# Fitting a minibinder to an Rrf2 regulator

An arginine sits between a run of valines and a lysine on one helix of our target, an Rrf2 family transcriptional regulator from *Vagococcus lutrae*. A binder here meets greasy surface and positive charge side by side. Every structure and binding outcome below comes from computation, and nothing has been measured.

The target sequence: MAFSTKLSVATHMLALIAIFENEEVTSEAMAASIQTNPVVVRKLLSQLNKAGLIETSRGSGKTKLARLAQDISLYNIYNAVEKKQEVFKIHQDTNPACIVGGNIQTVLNETMNDVERHVQQALATVSLQDIVADIQRIDYAKRGK

The starting 72-residue minibinder: MDDDFDDFDDDFDDALDDLDDDDDDFDDLFFSDEGNELYKEFVEQNGGNSTDPKGFLEFFKEVFRELKEEKG

Predicted starting complex, target first:
Amino acid sequence: MAFSTKLSVATHMLALIAIFENEEVTSEAMAASIQTNPVVVRKLLSQLNKAGLIETSRGSGKTKLARLAQDISLYNIYNAVEKKQEVFKIHQDTNPACIVGGNIQTVLNETMNDVERHVQQALATVSLQDIVADIQRIDYAKRGK
Amino acid sequence: MDDDFDDFDDDFDDALDDLDDDDDDFDDLFFSDEGNELYKEFVEQNGGNSTDPKGFLEFFKEVFRELKEEKG
Repeated sequence: MAFSTKLSVATHMLALIAIFENEEVTSEAMAASIQTNPVVVRKLLSQLNKAGLIETSRGSGKTKLARLAQDISLYNIYNAVEKKQEVFKIHQDTNPACIVGGNIQTVLNETMNDVERHVQQALATVSLQDIVADIQRIDYAKRGK
Repeated sequence: MDDDFDDFDDDFDDALDDLDDDDDDFDDLFFSDEGNELYKEFVEQNGGNSTDPKGFLEFFKEVFRELKEEKG
């Protein structure tokens, strides 16, 4: 599993949609908040829409969550925007007559699959609502309240 | 936030479908700070016009193709 910024940017976008639900949040406004360009934002909106996490209406800037924020996990967002790829490459063509060389790939593959599963499980335990609530709590504290 | 950019556009969706985003190197550039600098460069070359996202996708694909050929 390779880590990219797509998950964090997509989560940022969904948090904006959730927090500003009663306002039009355009791709340009999201891009300004993230400090990226609106084409990146529109690409991610397309992926989130295909995954059933947002709904877009005809007309400008009208994007809504397709599920309650508490029913969207970071794992759901991860699956929507990330490609499946191997995080850790394992060396090949080792000496099969050696007790280590003959068995190392099997052992490491199982170990790395286990690590990946734990990461996915951790992502599944964090909802978009958890993220939004933490953002609002932290921001409130910064404003002296 | 009162920008009027339409996030739903059949022509733009078609351009997104043509995007070769299965390539990890493509995604790395597209979502990077360098990709954002390429966007700014495209807008400047286009007279400051930020209303041509399809033009940007074509510009970006050409830059990526050239970088891939230099690396290959």

Each round makes changes to the best binder so far, called the parent. They arrive in groups, so an outcome belongs to the whole group.

## The second helix and its neighbours

Do Phe12Glu and Asp27Glu improve binding, or are they a liability? They are a predicted liability. In the binder's first helix, Glu12 forms a salt bridge with the target's Arg42 but gives up the phenylalanine's contact with Val39. In the second helix, Glu27 keeps the bridges to the target's Lys6 and Lys83. The new charge pair may not repay the lost nonpolar contact.

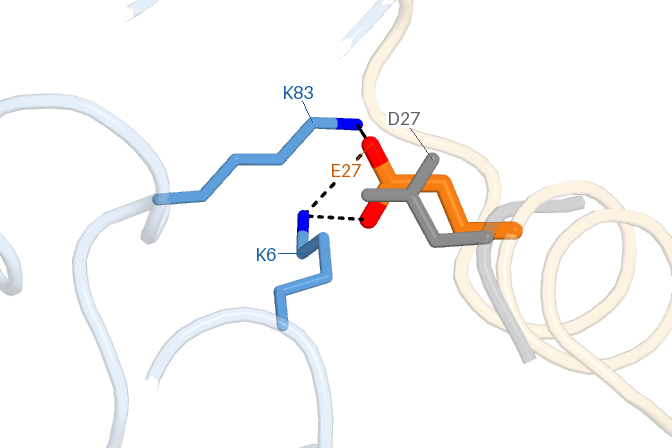
Asp27Glu beside the target's Lys6 and Lys83, with the old side chain gray, the new one orange and target residues blue. These views use one predicted model apiece and draw its polar contacts as dashes; a bond that most other predictions lack is treated as absent in the text.

Do Phe30His and Phe31Pro compromise recognition of the target? Yes, severely in the prediction, which yields no reliable complex. In the parent, these second-helix rings together cover the target's Lys6, Val39, Val40, Lys43 and Leu44. Histidine is more polar, and proline both removes a ring and tends to break helices, so either could be responsible.

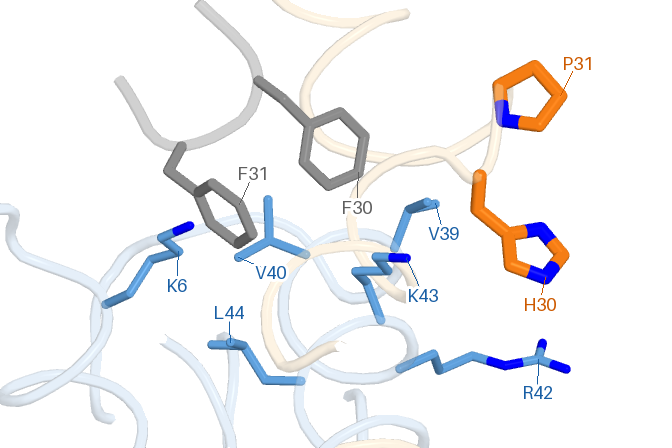
Phe31Pro and Phe30His laid onto the parent's pose, near the target's Lys6, Val39, Val40, Arg42, Lys43 and Leu44.

Would you expect Phe5Leu and Asn36Ser to loosen the binder's hold? Yes, the modelled hold loosens. In the N-terminal loop, Phe5 lies against the target's Glu28 and Arg42, whereas leucine only grazes the arginine. In the third helix, Ser36 hydrogen-bonds to the target's Thr36 and Asn37 but lacks the asparagine's bond to the Asn37 backbone. Both smaller side chains seem to fit less snugly.

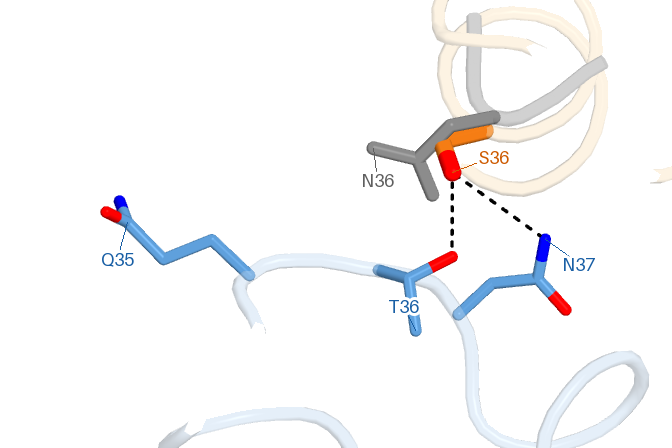
Asn36Ser beside the target's Gln35, Thr36 and Asn37.

What do Leu19Val and Phe30Tyr do to affinity? They lower predicted affinity and leave the binding geometry uncertain. The binder's Leu19, in the first helix, only brushes the target's Lys43, while Phe30 rests on Val39, Val40 and Lys43. A hydroxyl may be unwelcome near those valines, though valine at 19 could also weaken its helix.

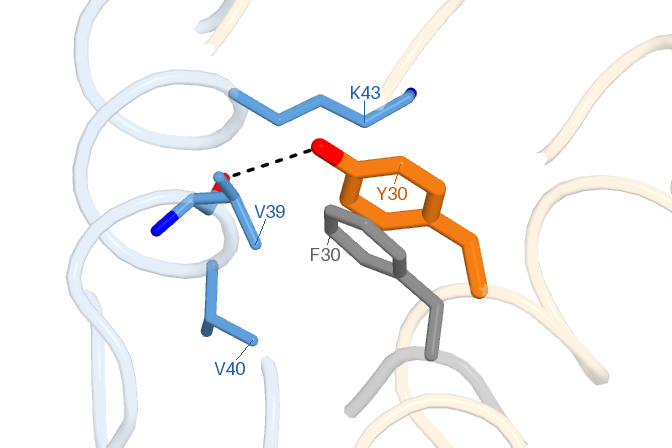
Phe30Tyr with the target's Val39, Val40 and Lys43.

## Around the target's Asn37 and Lys43

Relative to the parent, is the variant with Phe31Tyr and Gly35Ser tighter or looser? Tighter, by prediction, and it becomes the new parent. Tyr31 still covers the target's Lys6, Val40 and Leu44, and now hydrogen-bonds to Lys43. At the start of the third helix, serine turns glycine's glancing contact with the target's Asn37 into a hydrogen bond. The binder's Asn36 also gains a bond to the target's Thr36, and the salt bridge to Lys83 passes from the binder's Asp27 to Asp21. Adding polar bonds while keeping the ring plausibly explains the gain.

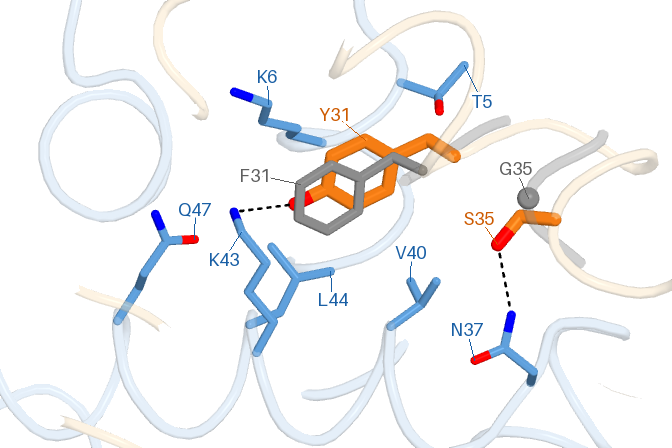
Phe31Tyr and Gly35Ser among the target's Thr5, Lys6, Asn37, Val40, Lys43, Leu44 and Gln47.

If a variant with Phe5Leu, Asp28Phe and Tyr39Phe were built, would it beat the parent? Probably not: it is predicted to fall far short, with no dependable pose. In the parent, Phe5 and the second helix's Asp28 touch the target only lightly, while Tyr39 in the third helix lies across the target's Asn37, Pro38 and Val39. Its hydroxyl may matter, or a new exposed ring at 28 may disturb the binder. The contacts cannot settle it.

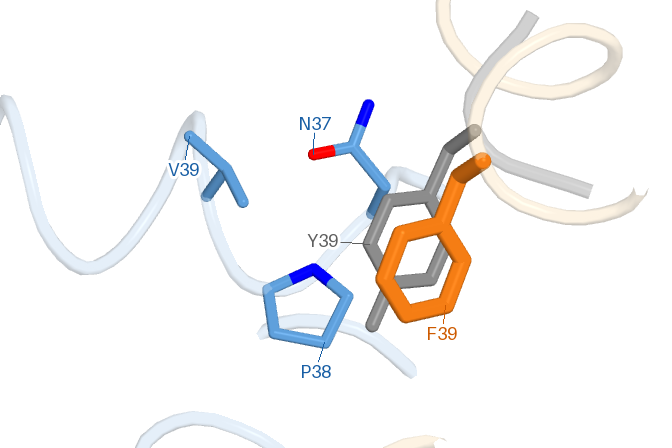
The binder's Tyr39Phe beside the target's Asn37, Pro38 and Val39.

Do Phe5Asp and Ser35Thr help binding or hurt it? They hurt it in the model. Like the ring it replaces, Asp5 only skims the target's Arg42, and no salt bridge forms. Thr35 loses the hydrogen bond to the target's Asn37, perhaps because its branched side chain positions the hydroxyl differently. A new bridge from the binder's Asp10 to the target's Arg58 does not rescue the variant.

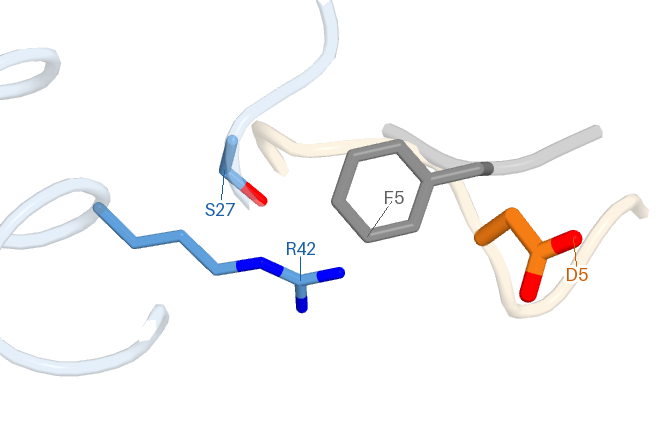
Phe5Asp near the target's Ser27 and Arg42.

Is recognition compromised by Leu16Tyr and Ser35Glu? Yes, predicted recognition drops sharply, and the binder cannot be placed with confidence. In the parent, the first helix's Leu16 leans on the target's Lys43, and Ser35 bonds to Asn37. Both replacements are larger, so crowding is a possible cause at either site.

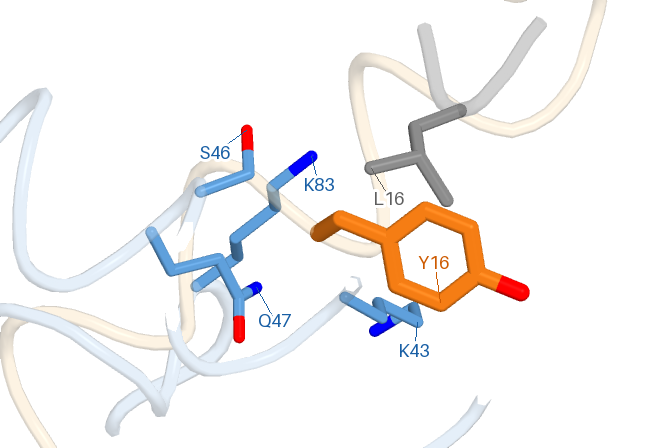
Leu16Tyr laid onto the parent's pose, near the target's Lys43, Ser46, Gln47 and Lys83.

## The target's Arg42 and nearby lysines

Should Asp22Glu and Pro53His loosen the hold? No, they are predicted to tighten it, and both carry forward. In the fourth helix, Pro53 simply rests against the target's Arg42. Histidine hydrogen-bonds to that arginine and also reaches Pro38 and Val39, so it seems well suited to this mixed surface.

The binder shifts, and the backbone hydrogen bond at loop position 22 moves from the target's Lys84 to Lys83. The binder's Asp21 loses its salt bridges, while Asp20 pairs with the target's Lys43 and Asp27 regains Lys83. The binder's Leu16 adds a backbone bond to Lys43.

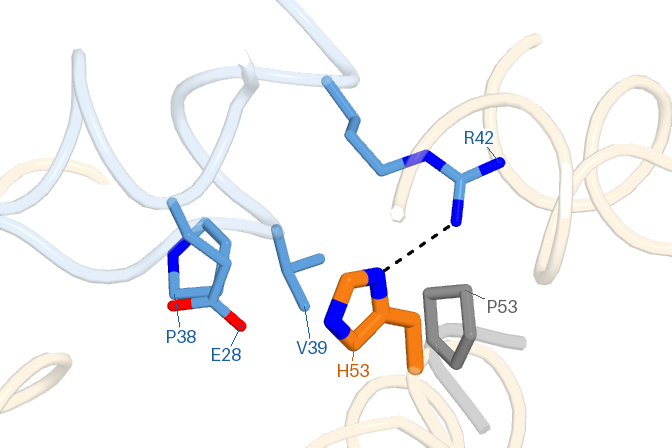
Pro53His with the target's Glu28, Pro38, Val39 and Arg42.

What happens to affinity with Phe12Tyr, Glu22Gln and His53Leu? Computed affinity falls steeply. Leu53 still touches the target's Val39 and Arg42 but loses Pro38 and the hydrogen bond to the arginine. Tyr12 stays on Arg42, and Gln22 keeps the backbone bond to the target's Lys83. The histidine is the most visible loss, though the added hydroxyl and removed charge could contribute.

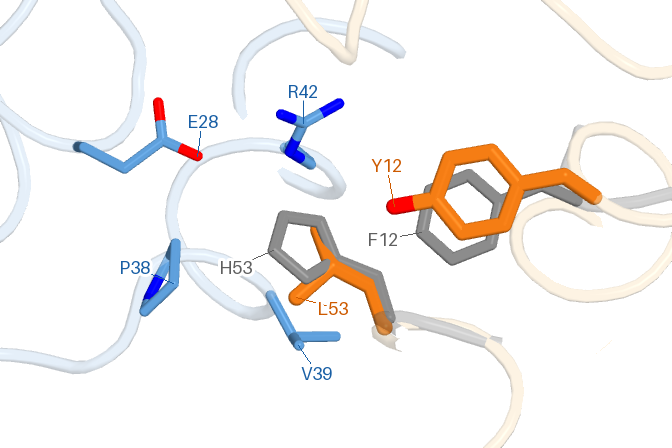
His53Leu and Phe12Tyr around the target's Glu28, Pro38, Val39 and Arg42.

Is the variant with Asp3Ala and Asp27Tyr tighter or looser than the parent? It is modelled as looser. Position 3, in the N-terminal loop, has no lasting target contact either way. Tyr27 gives up the salt bridges to the target's Lys6 and Lys83 and merely brushes Lys43. A neutral ring is probably a poor substitute for an acid between lysines.

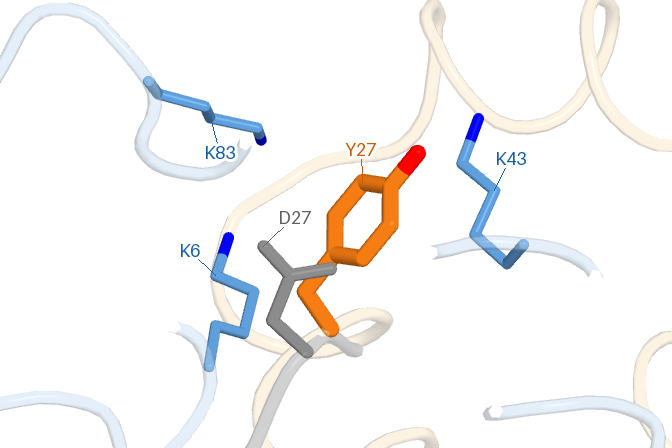
Asp27Tyr near the target's Lys6, Lys43 and Lys83.

## The target's Val40 and Leu44 patch

Would a binder built with Asp2Glu and Tyr31Phe beat the parent? Probably not: they are predicted to be even, so the parent stays. Glu2 loses only faint N-terminal contacts with the target's Thr26 and Gly61. Phe31 covers the target's Lys6, Val40 and Leu44 just as tyrosine does. Tyr31 no longer hydrogen-bonds to Lys43 in this parent, which suggests its ring matters more than its hydroxyl.

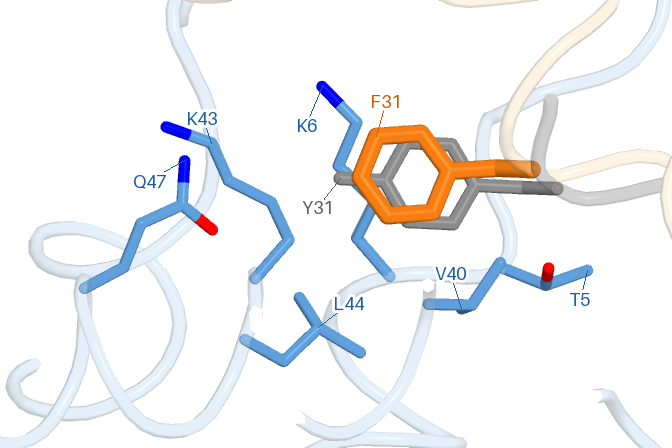
Tyr31Phe among the target's Thr5, Lys6, Val40, Lys43, Leu44 and Gln47.

Are Asp4Ser, Leu16Tyr and Tyr31Gln an asset or a liability? A major predicted liability, with no trustworthy pose. The parent's Asp4, in the N-terminal loop, bonds to the target's Ser27 and pairs with Arg42. Its Leu16 holds the target's Lys43, and its Tyr31 covers Val40 and Leu44. Losing the charge, enlarging the leucine or removing the ring could each do harm.

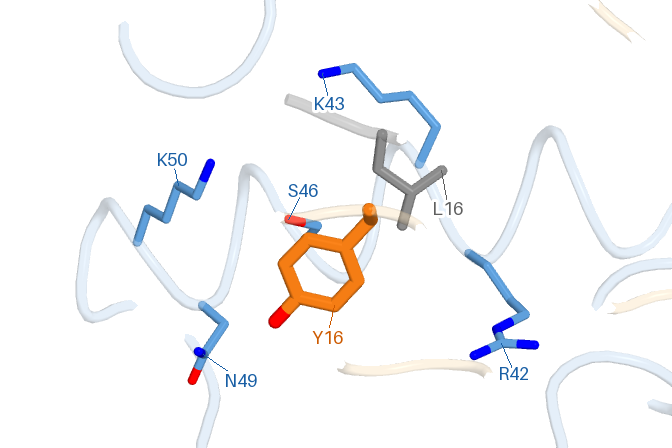
Leu16Tyr laid onto the parent's pose, near the target's Arg42, Lys43, Ser46, Asn49 and Lys50.

Do Tyr31Asp and His53Ser compromise recognition? Yes, heavily, according to the model. Asp31 gains salt bridges to the target's Lys6 and Lys43 but abandons Val40 and Leu44. Ser53 keeps a hydrogen bond to the target's Arg42 but loses Pro38. The binder shifts, and its Leu16, Leu19 and Asp20 lose interactions with Lys43. New charge pairs apparently cannot make up for the surface the rings covered.

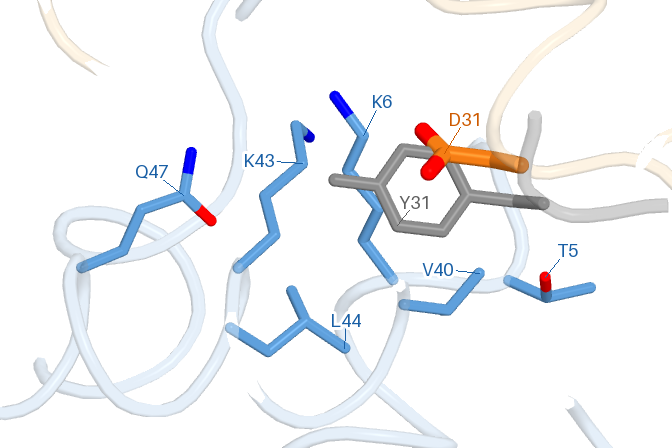
Tyr31Asp among the target's Thr5, Lys6, Val40, Lys43, Leu44 and Gln47.

Would you expect Tyr31Trp and Phe56Tyr to weaken the hold? No, the predicted hold is about the same, and neither change is kept. Trp31 covers the same patch plus the target's Lys43, while Tyr56 in the fourth helix stays on Val39. The pose moves, with the binder's Asp24 gaining the target's Lys84 as Glu22 and Asp27 lose Lys83. There appears to be room for a larger ring at 31.

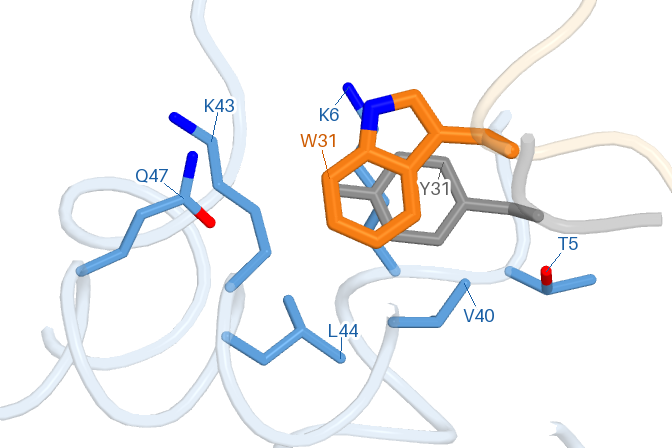
Tyr31Trp among the target's Thr5, Lys6, Val40, Lys43, Leu44 and Gln47.

## The loops and the charged rim

How do Asp4His and Asp27Val affect affinity? They lower it in the prediction. Asp4's links to the target's Ser27 and Arg42 vanish, as do Asp27's bridges to Lys6 and Lys83, and neither replacement finds a stable partner. The binder shifts, and its Glu22 also lets go of Lys83. Removing acids from such a basic surface is the likely cost.

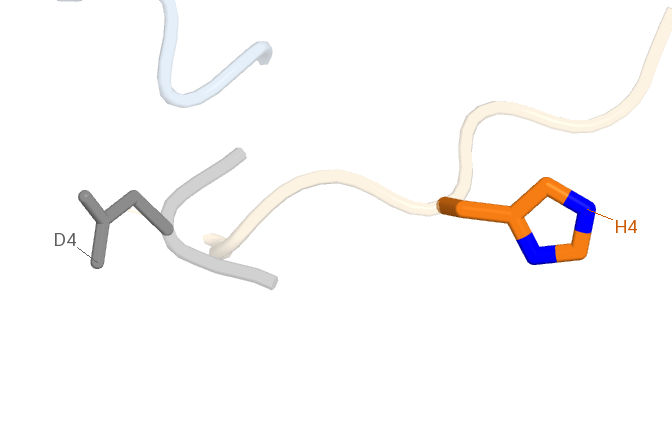
Asp4His, with the old binder laid onto the new pose and no target residue close enough to draw.

Compared with the parent, do Phe12Tyr and Asp20Glu give a tighter or a looser binder? Much looser, the model says. Tyr12 remains on the target's Arg42, and Glu20 in the first helix keeps the Lys43 bridge while adding a hydrogen bond to the target's Gln47. However, the binder's His53 loses its bond to Arg42. Phe12Tyr has now appeared in two large predicted losses, but never alone, and the contacts only partly explain a drop this big.

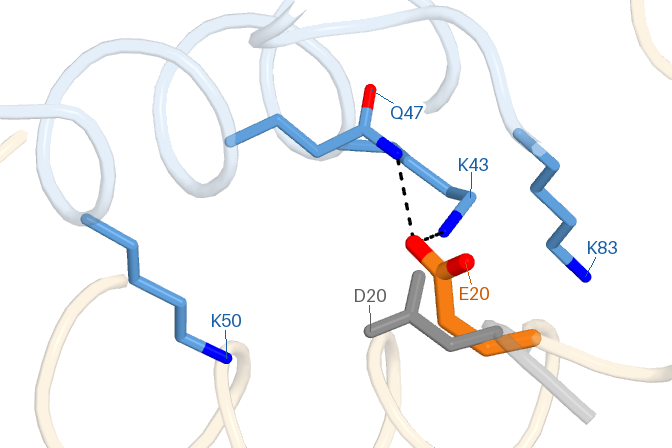
Asp20Glu with the target's Lys43, Gln47, Lys50 and Lys83.

If built, would a variant with Asp2His and Phe8Gln outdo the parent? Probably not: the prediction is a tie, and the parent remains. In the N-terminal loop, Asp2 only grazes the target's Thr26 and Gly61, and Phe8 only grazes Arg42 and Arg58. Neither replacement keeps a consistent contact, but there seems to be little to lose in this pose.

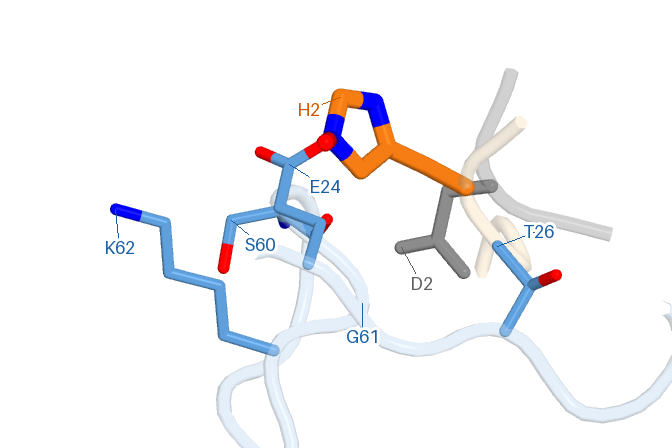
Asp2His near the target's Glu24, Thr26, Ser60, Gly61 and Lys62.

Do Asp3Glu, Glu22Tyr and Glu66Lys improve binding, or are they a liability? They improve predicted binding, and all three are kept. Neither position 3 nor position 66, in the fourth helix, holds the target before or after, and Tyr22 makes the same backbone bond to the target's Lys83. The new contacts lie elsewhere: the binder's Asp6 bonds through its backbone to the target's Arg42, and Asp7 bonds to Ser27. The loop may be better seated, but the changed residues' own contacts do not explain why.

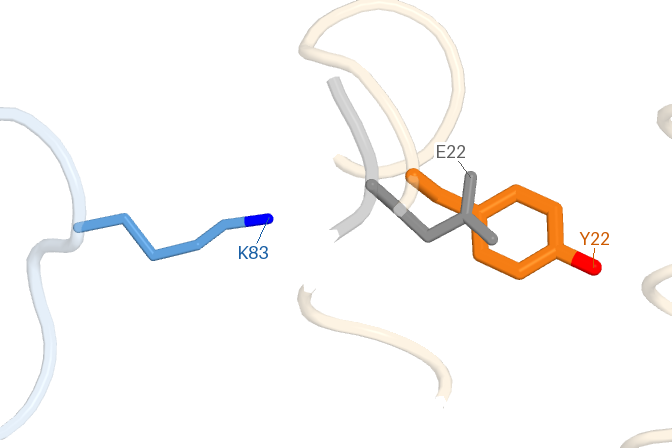
Glu22Tyr beside the target's Lys83.

## The whole interface

That variant is the best overall, with a confidently modelled interface and far better predicted binding than the start. Its net changes are Asp3Glu, Asp22Tyr, Phe31Tyr, Gly35Ser, Pro53His and Glu66Lys.

Its sequence: MDEDFDDFDDDFDDALDDLDDYDDDFDDLFYSDESNELYKEFVEQNGGNSTDHKGFLEFFKEVFRKLKEEKG

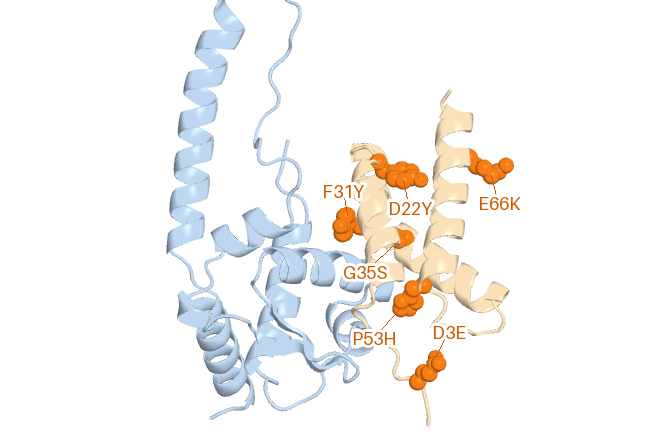
The final complex, with the target pale blue, the binder pale orange and side chains that differ from the start as orange spheres.

The predictions favor a nonpolar center over the target's Val39, Val40 and Leu44, supplied by the binder's Phe30, Tyr31, Tyr39, Phe56 and Leu57. Binder position 31 appears to need an aromatic ring, with phenylalanine, tyrosine and tryptophan all tolerated. Against the target's Arg42 and Lys43, the favored binder residues are Phe12, Leu16 and His53, the last combining packing with a hydrogen bond. Ser35 and Asn36 provide a compact polar match for the target's Asn37.

Around that center, the predictions favor acids: the binder's Asp7 and Asp9 pair with the target's Arg42, Asp17 with Lys50, Asp20 with Lys43, Asp24 with Lys84, and Asp27 with Lys6 and Lys83. Binder position 22 contacts the target through its backbone, and position 2 looks permissive.

Although no change is tested alone, the predictions argue against trading central rings for polar or charged side chains, placing tyrosine at binder position 12 or 16, enlarging Ser35, or stripping the acid from position 4 or 27. They favor keeping the nonpolar patch covered and adding polar bonds at its edge.